# Mutating an antibody Fv against a molybdopterin synthase subunit

The target is the molybdopterin synthase sulfur carrier subunit from Acetobacteraceae.

Target sequence: MPRIELEYFAQLGEQAGRRAETRETSETTAAALYEELRAAYGFALPVGQMRVAVNAAFRPWTQSLKEGDHVVFIPPVSGG

Starting Fv, numbered sequentially along each chain: VH: QVQLQQPGAELVKPGASVKLSCKASGYTSSQPTSNWVKQRPGQGLEWIGNIYIKKKETNYNEKFKRKATLTVDTSSSTAYMQLSSLTSDDSAVYYCVRHIVTETSYFYWGQGTLVTVSA VL: DIVMTQAAPSVSVTPGESVSISCRSSKSSLEDDVIEDPYWFLQRPGQSPQLLIYRASNRASGVPDRFSGSGSGTAFTLRISRVEAEDVGVYYCLQIYDTSLTFGAGTKLELK

In silico complex, binder last:
């Protein structure tokens, strides 16, 4: 199973209780990975309100994940 | 805070190659890309290409695929660009630029290296 | 491939007044998930470019609130209110497509 490097920002970091982790997951898309994490950490944000970056580039949520990919979920910028 | 150090100038002969360096200091936990940007005197900014440092994966502007080669040395935190078969059209300032994707977005620019191609 | 168009090569403004700089993209982030909304940079004379605005409307850290970005789709604007002498330079828009960077040609801001 691919090992995915994750970084969490804003409310996602608070909800996960960590800034980063490496996670083994079945071969999936970015969307499927996010829903796995949502179930694990109770993330409130749906994918439709965010963007995802894989290896420092914005990607569609259908992006297939590979071993060693670095995945960042970009929540909306909240009003200050 | 990330700082990028580039040599100020390089004087080279037509037909030769030059390898430009960009040394990063300061630490970030995010995974940067290292970009290179060309600016001829009085002209605009032109992207050459980048390298995703973690995996050493390169992406080039098609215009520069046969001109530039991008590498990194992670142990010294130094990115490199080699320019080959130099002509007077290659005389320019070359900036290294690190880009980090977070909920904000960070761009760190070096001060640029002036490359002068002269017989 | 993306084309970023800054139609005005220069603008002149009296200090203390406001100015807007336009940028248009040939492709919209609303239509393609790998496209980001544009960035704005200022290059002051003799200096490296400095990030002002990221993803169309978000001010970078340390940038005064008299700089603002707006727009969506393919049309974007940088507004500078209460222009000061230190704002003189060339303003570039940038769009990132996949990992590729495309700069506009730049708009030079001059004081009257």
């Amino acid at each position: 199973m691919p090992r995915i490097e994750l970084e969490y920002f804003a409310q996602l970091g608070e909800q996960a209780g960590r800034r980063a982790e490496t996670r083994e997951t079945s071969e999936t898309t970015a969307a499927a990975l996010y829903e796995e994490l949502r179930a694990a950490y109770g993330f409130a944000l749906p994918v439709g309100q965010m963007r995802v970056a894989v290896n420092a580039a914005f990607r569609p949520w259908t992006q297939s994940l590979k071993e060693g990919d670095h995945v960042v979920f970009i929540p909306p910028v909240s009003g200050g | 805070q990330v700082q990028l150090q580039q040599p100020g100038a390089e004087l080279v002969k037509p037909g030769a190659s030059v390898k430009l360096s960009c040394k990063a200091s300061g630490y970030t936990s995010s995974q940067p890309t290292s970009n290179w940007v060309k600016q001829r005197p009085g002209q605009g900014l032109e992207w050459i290409g980048n390298i995703y440092i973690k995996k050493k994966e390169t992406n080039y502007n098609e215009k520069f695929k046969r001109k530039a080669t991008l590498t990194v040395d992670t142990s010294s935190s130094t990115a490199y660009m080699q320019l080959s078969s130099l002509t007077s059209d290659d005389s320019a300032v070359y900036y290294c630029v690190r880009h980090i994707v977070t909920e904000t977005s960070y761009f760190y620019w070096g001060q640029g290296t002036l490359v002068t191609v002269s017989a | 491939d993306i084309v970023m168009t800054q139609a005005a090569p220069s603008v002149s403004v009296t200090p203390g007044e406001s100015v807007s700089i336009s940028c248009r993209s040939s492709k919209s982030s609303l239509e393609d998930d790998v496209i980001e909304d544009p960035y704005w940079f200022l290059q002051r004379p003799g200096q490296s470019p400095q990030l002002l605005i990221y993803r169309a409307s978000n001010r970078a850290s340390g940038v005064p609130d008299r700089f603002s970005g707006s727009g969506s789709g393919t049309a974007f604007t940088l507004r500078i209110s209460r222009v000061e002498a230190e704002d003189v330079g060339v303003y570039y828009c940038l769009q990132i497509y996949d990992t590729s960077l495309t700069f506009g040609a730049g708009t030079k801001l001059e004081l009257k």

All structures and binding changes here are computed predictions, not measurements.

## 1. VH Y52W / VL D33R

VH Tyr52 rests on target Asn55 and Ala56, while VL Asp33 touches Pro60 and makes a backbone hydrogen bond to Arg51. With both mutations, the complex is predicted to form far less readily, so the starting design stays. The mutant cannot be placed reliably on the target, leaving the cause open.

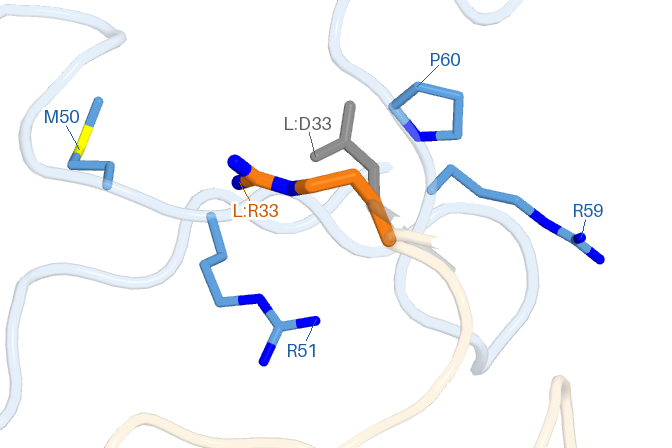
VL D33R, old side chain gray and new orange, with target Met50, Arg51, Arg59 and Pro60 in blue. The close-ups each come from a single predicted structure, whose polar contacts are dashed; the description keeps to bonds found in a majority of the models.

## 2. VL I35V/T99G

VL Ile35 grazes target Arg51, and VL Thr99 grazes Ala57. The pair favors predicted binding and is carried forward. Val35 makes a backbone hydrogen bond to Arg51, VL Val34 settles on Pro60, and VH Tyr52 hydrogen-bonds to Asn55. Smaller side chains may let the loops seat better.

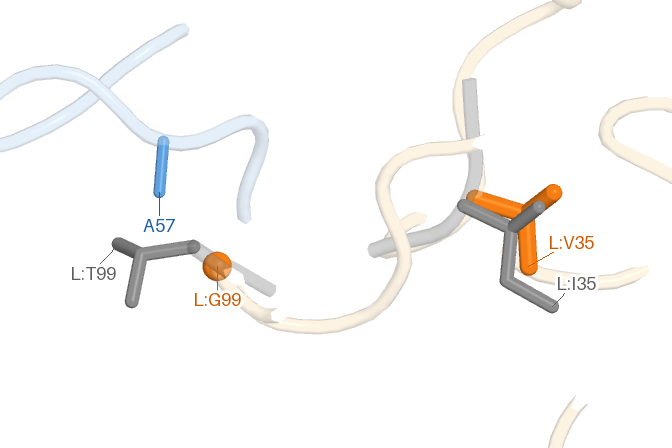
VL I35V/T99G with target Ala57.

## 3. VH Q31N/S105D / VL S100L

VH Gln31 lies against target His70; neither serine has a lasting contact. In the model, this mutant binds less tightly than the best design so far and is dropped. Asn31 adds a hydrogen bond to His70, but those to target Glu7 and Asn55 disappear, as does VL Val35's to Arg51. The serine replacements may disturb the loops indirectly.

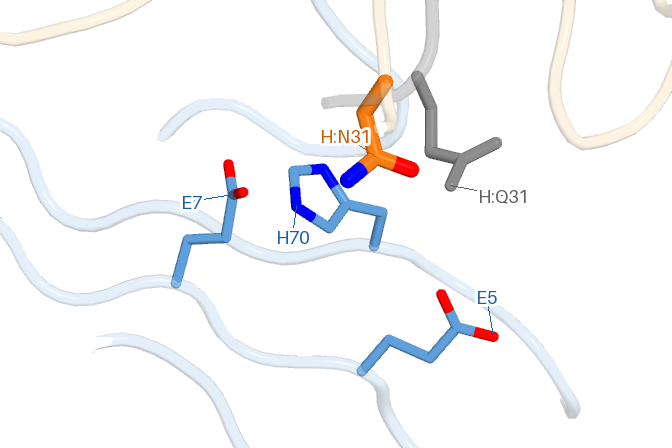
VH Q31N with target Glu5, Glu7 and His70.

## 4. VH K54P / VL S29V

VH Lys54 forms a salt bridge with target Glu5, and VL Ser29 brushes Arg51. The computed effect on binding is about neutral, and neither mutation is kept. Both contacts vanish, along with VH Tyr52's hydrogen bond, suggesting that these are dispensable or offset by VL Val34's new contact with Arg59.

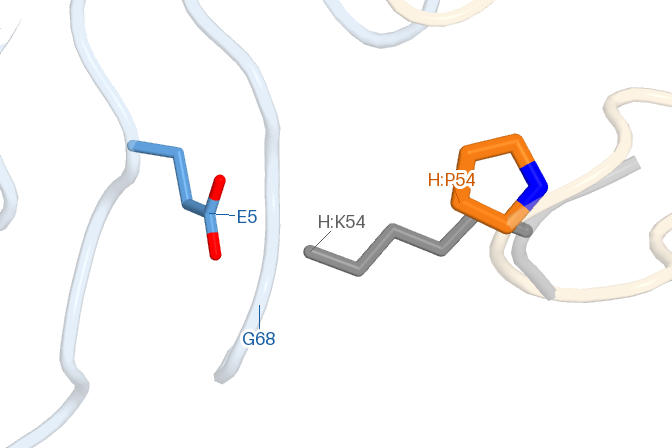
VH K54P with target Glu5 and Gly68.

## 5. VH Y52R / VL N58L

VH Tyr52 covers target Asn55 and Ala56, and VL Asn58 just reaches Val77. This complex is expected to form less readily, so the mutant is set aside. Leu58 sits against Val77, but Arg52 loses Ala56, and VH Lys55 switches its salt bridge from Asp69 to Glu5. Arginine still hydrogen-bonds to Asn55, so the ring's packing may be what is missed.

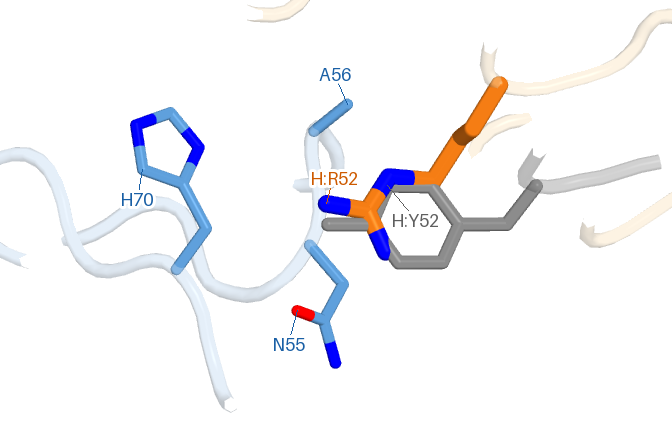
VH Y52R with target Asn55, Ala56 and His70.

## 6. VH S29N/V101P

VH Ser29 skims target Glu7, and VH Val101 sits on Ala56. Applied to the best design so far, these mutations strongly disfavor predicted binding and are dropped. Pro101 keeps Ala56, but Asn29 has no stable contact, VH Tyr52 loses its hydrogen bond and VL Asp33 leaves Pro60. Proline's constrained backbone may distort CDR-H3.

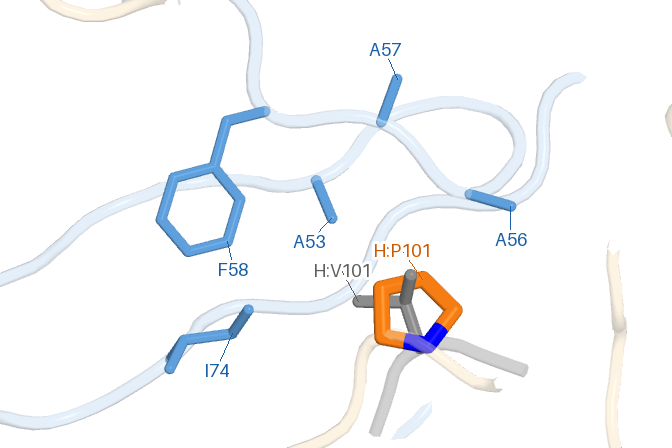
VH V101P with target Ala53, Ala56, Ala57, Phe58 and Ile74.

## 7. VH Q31H/V101D

VH Gln31 contacts target His70, and VH Val101 contacts Ala56. The modelled Fv binds less tightly and is not kept. His31 preserves its contact, whereas Asp101 only skirts Ala53, Ala56 and Phe58. A carboxylate is probably costly to desolvate against this nonpolar patch.

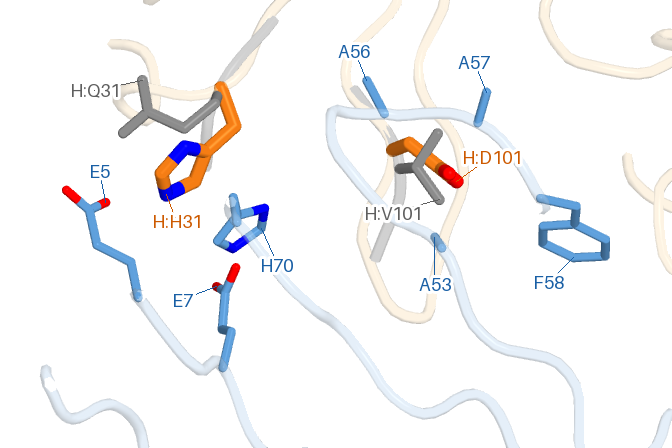
VH Q31H/V101D with target residues including Ala53, Ala56, Phe58 and His70.

## 8. VH V101I / VL D32G

VH Val101 rests on target Ala56, and VL Asp32 lightly touches Arg51. The predicted effect on binding is detrimental, so both are left behind. Ile101 spreads across Ala53, Ala56, Ala57, Phe58 and Ile74, which does not explain the decline. Glycine may loosen CDR-L1 enough to outweigh that packing.

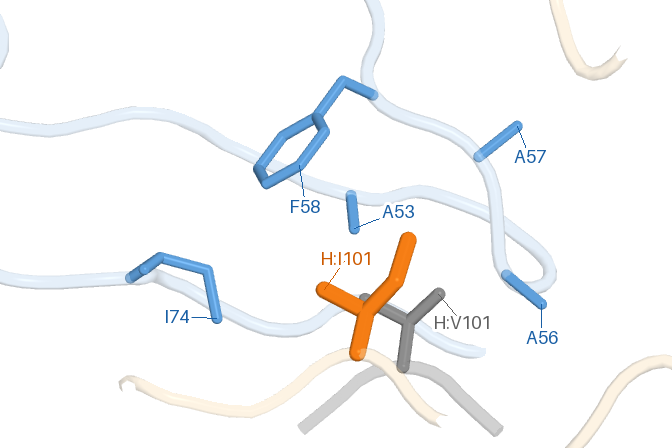
VH V101I with target Ala53, Ala56, Ala57, Phe58 and Ile74.

## 9. VH Q31N/P32S/T102S

In VH, Gln31 meets target His70, Thr102 meets Phe9, and Pro32 has no stable partner. The complex is predicted to form more readily, making this the best design so far. Asn31 hydrogen-bonds to His70, Ser32 grazes Ala56 and Ser102 retains Phe9. VH Lys54 gains a hydrogen bond to Gly68's backbone, while VH Ser30 loses its own to Glu7. Asn31 also bonded to His70 in mutant 3, so its context probably matters.

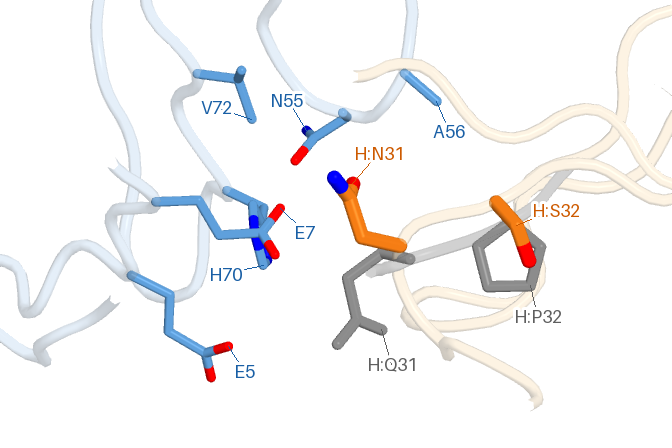
VH Q31N/P32S with target residues including Glu7, Ala56 and His70.

## 10. VH Y52N/S102T / VL S57G

VH Tyr52 lies over target Asn55 and Ala56, VH Ser102 touches Phe9, and VL Ser57 has no persistent contact. The combination disfavors computed binding and is discarded. Thr102 keeps Phe9, while Asn52 hydrogen-bonds to Asn55's backbone but gives up the packing. A polar contact seems a poor substitute for the ring.

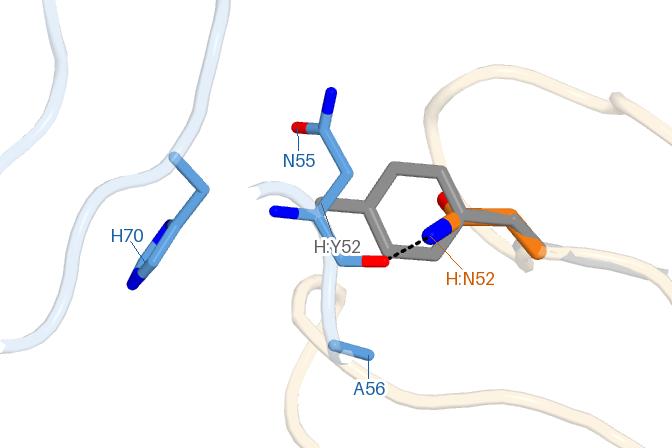
VH Y52N with target Asn55, Ala56 and His70.

## 11. VH Y52S/E103P

VH Tyr52 engages target Asn55 and Ala56, and VH Glu103 leans on Phe9. This mutant is predicted to bind far less tightly and is dropped. Pro103 adds Ile74 and Pro75, but Ser52 hardly reaches Asn55, and VH Asn31 loses its hydrogen bond to His70. Removing the ring is a likely cause, though proline may also strain CDR-H3.

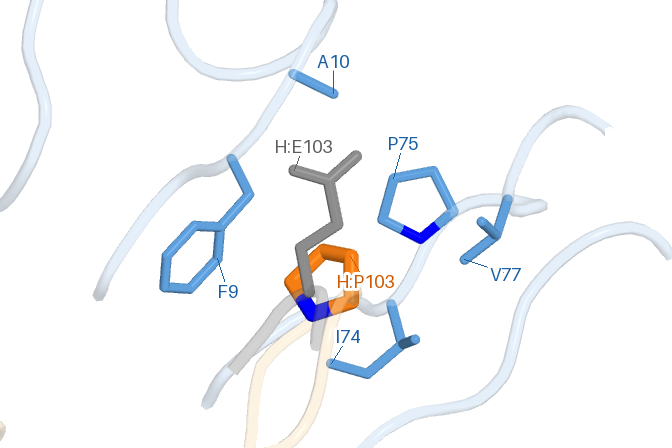
VH E103P with target Phe9, Ala10, Ile74, Pro75 and Val77.

## 12. VH S102T / VL V34L

VH Ser102 touches target Phe9, and VL Val34 touches Pro60. The modelled effect on binding is roughly neutral, so the best design so far stands. Thr102 holds Phe9, and Leu34 trades Pro60 for Arg59. Serine and threonine look interchangeable at VH 102.

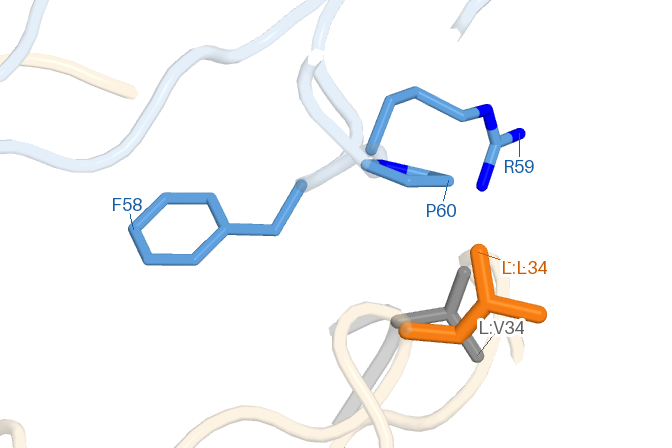
VL V34L with target Phe58, Arg59 and Pro60.

## 13. VH H99F/V101I/E103I

In VH, His99 has no lasting contact, Val101 meets target Ala56, and Glu103 meets Phe9. The complex is expected to form about as readily, and nothing is carried forward. Phe99 brushes Ala56, Ile101 adds Ala53 and Phe58, and Ile103 adds Pro75. The contacts do not show why this extra packing brings no gain.

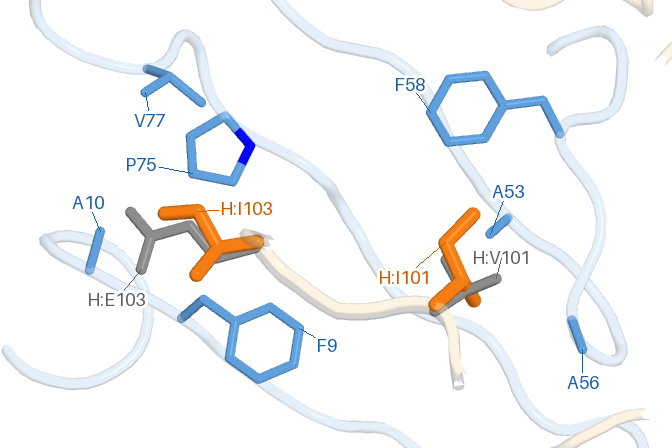
VH V101I/E103I with target residues including Phe9, Ala53, Ala56, Phe58 and Pro75.

## 14. VL V34E/G99V

VL Val34 lies against target Pro60, and VL Gly99 grazes Ala57. The pair favors predicted binding and becomes the best design so far. Glu34 forms a salt bridge with Arg59, while Val99 only brushes Ala57 and Arg59. VH Lys54 gains a hydrogen bond to His70, and VH Tyr52 loses its own to Asn55. Charge pairing is the likeliest contributor, though neither mutation is tested alone.

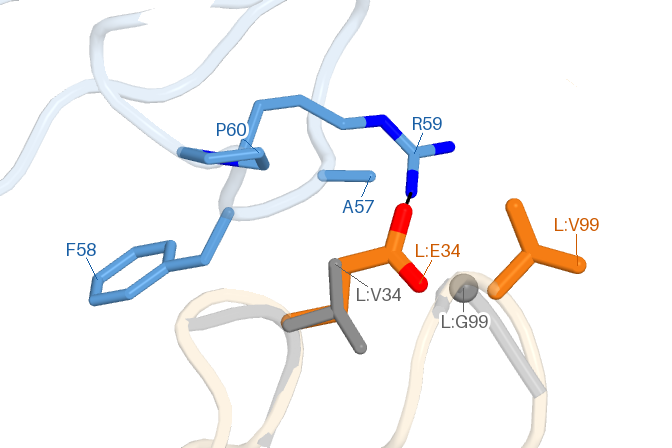
VL V34E/G99V with target Ala57, Phe58, Arg59 and Pro60.

## 15. VH S102G / VL L30E/D32G

VH Ser102 rests on target Phe9, VL Asp32 skims Arg51, and VL Leu30 has no stable partner. The modelled mutant binds less tightly and is set aside. Gly102 scarcely reaches Phe9 and Ile74, and neither new VL residue holds the target. Lost packing or looser loops could be responsible; mutant 8 also carried D32G.

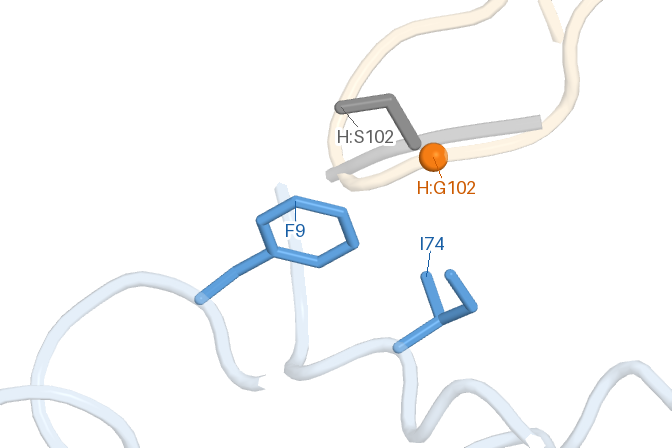
VH S102G with target Phe9 and Ile74.

## 16. VH V101I/E103I/T104E

In VH, Val101 contacts target Ala56, Glu103 contacts Phe9, and Thr104 makes no persistent contact. The predicted effect on binding is about neutral, and the mutations are not kept. Ile101 adds Ala53, Phe58 and Ile74, Ile103 adds Pro75, and Glu104 finds no partner. Again, more hydrophobic surface seems to offer little.

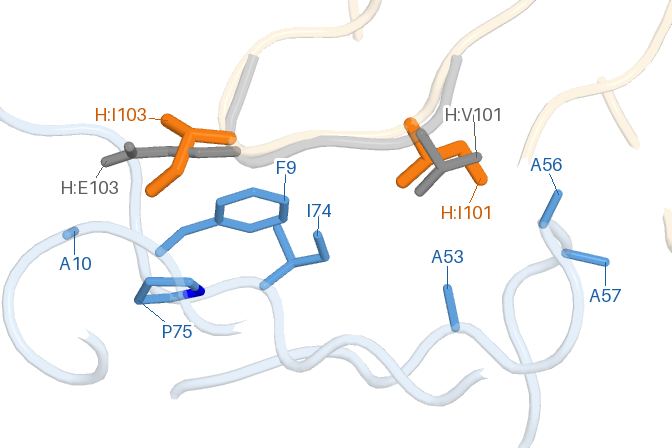
VH V101I/E103I with target residues including Phe9, Ala53, Ala56, Ile74 and Pro75.

## The final design and what the target wants

The overall best is mutant 14, carrying VH Q31N/P32S/T102S and VL V34E/I35V/T99V. It is predicted to bind far better than the starting Fv, through a confidently modelled interface.

Final sequence: VH: QVQLQQPGAELVKPGASVKLSCKASGYTSSNSTSNWVKQRPGQGLEWIGNIYIKKKETNYNEKFKRKATLTVDTSSSTAYMQLSSLTSDDSAVYYCVRHIVSETSYFYWGQGTLVTVSA VL: DIVMTQAAPSVSVTPGESVSISCRSSKSSLEDDEVEDPYWFLQRPGQSPQLLIYRASNRASGVPDRFSGSGSGTAFTLRISRVEAEDVGVYYCLQIYDVSLTFGAGTKLELK

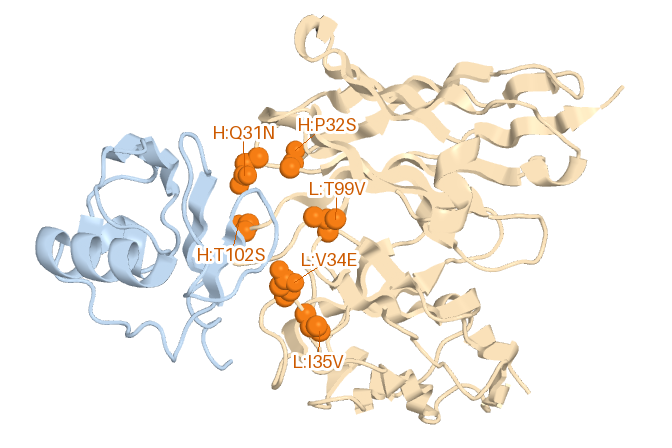
The final complex, target pale blue and Fv pale orange, with side chains that differ from the start as orange spheres.

The predictions favor tyrosine at VH 52 over target Asn55 and Ala56, apparently more for its packing than its hydrogen bond. They also favor a modest aliphatic residue at VH 101 against Ala56, and serine or threonine at VH 102 against Phe9.

Around these sit complementary polar groups. VH Asn31 hydrogen-bonds to target His70, and VH Lys54 and Lys55 pair with Glu5 and Asp69, though Lys54 looks replaceable. VL Glu34 and Asp98 pair with target Arg59, VL Asp33 and Val35 make backbone hydrogen bonds to Arg51, and VL Glu36 and Arg55 lie against Phe58.

Because the mutations come in groups, individual preferences remain inferences. With that caveat, the predictions argue against replacing VH Tyr52, putting proline or aspartate at VH 101, or putting glycine at VH 102 or VL 32. They give no reward for simply making CDR-H3 more hydrophobic.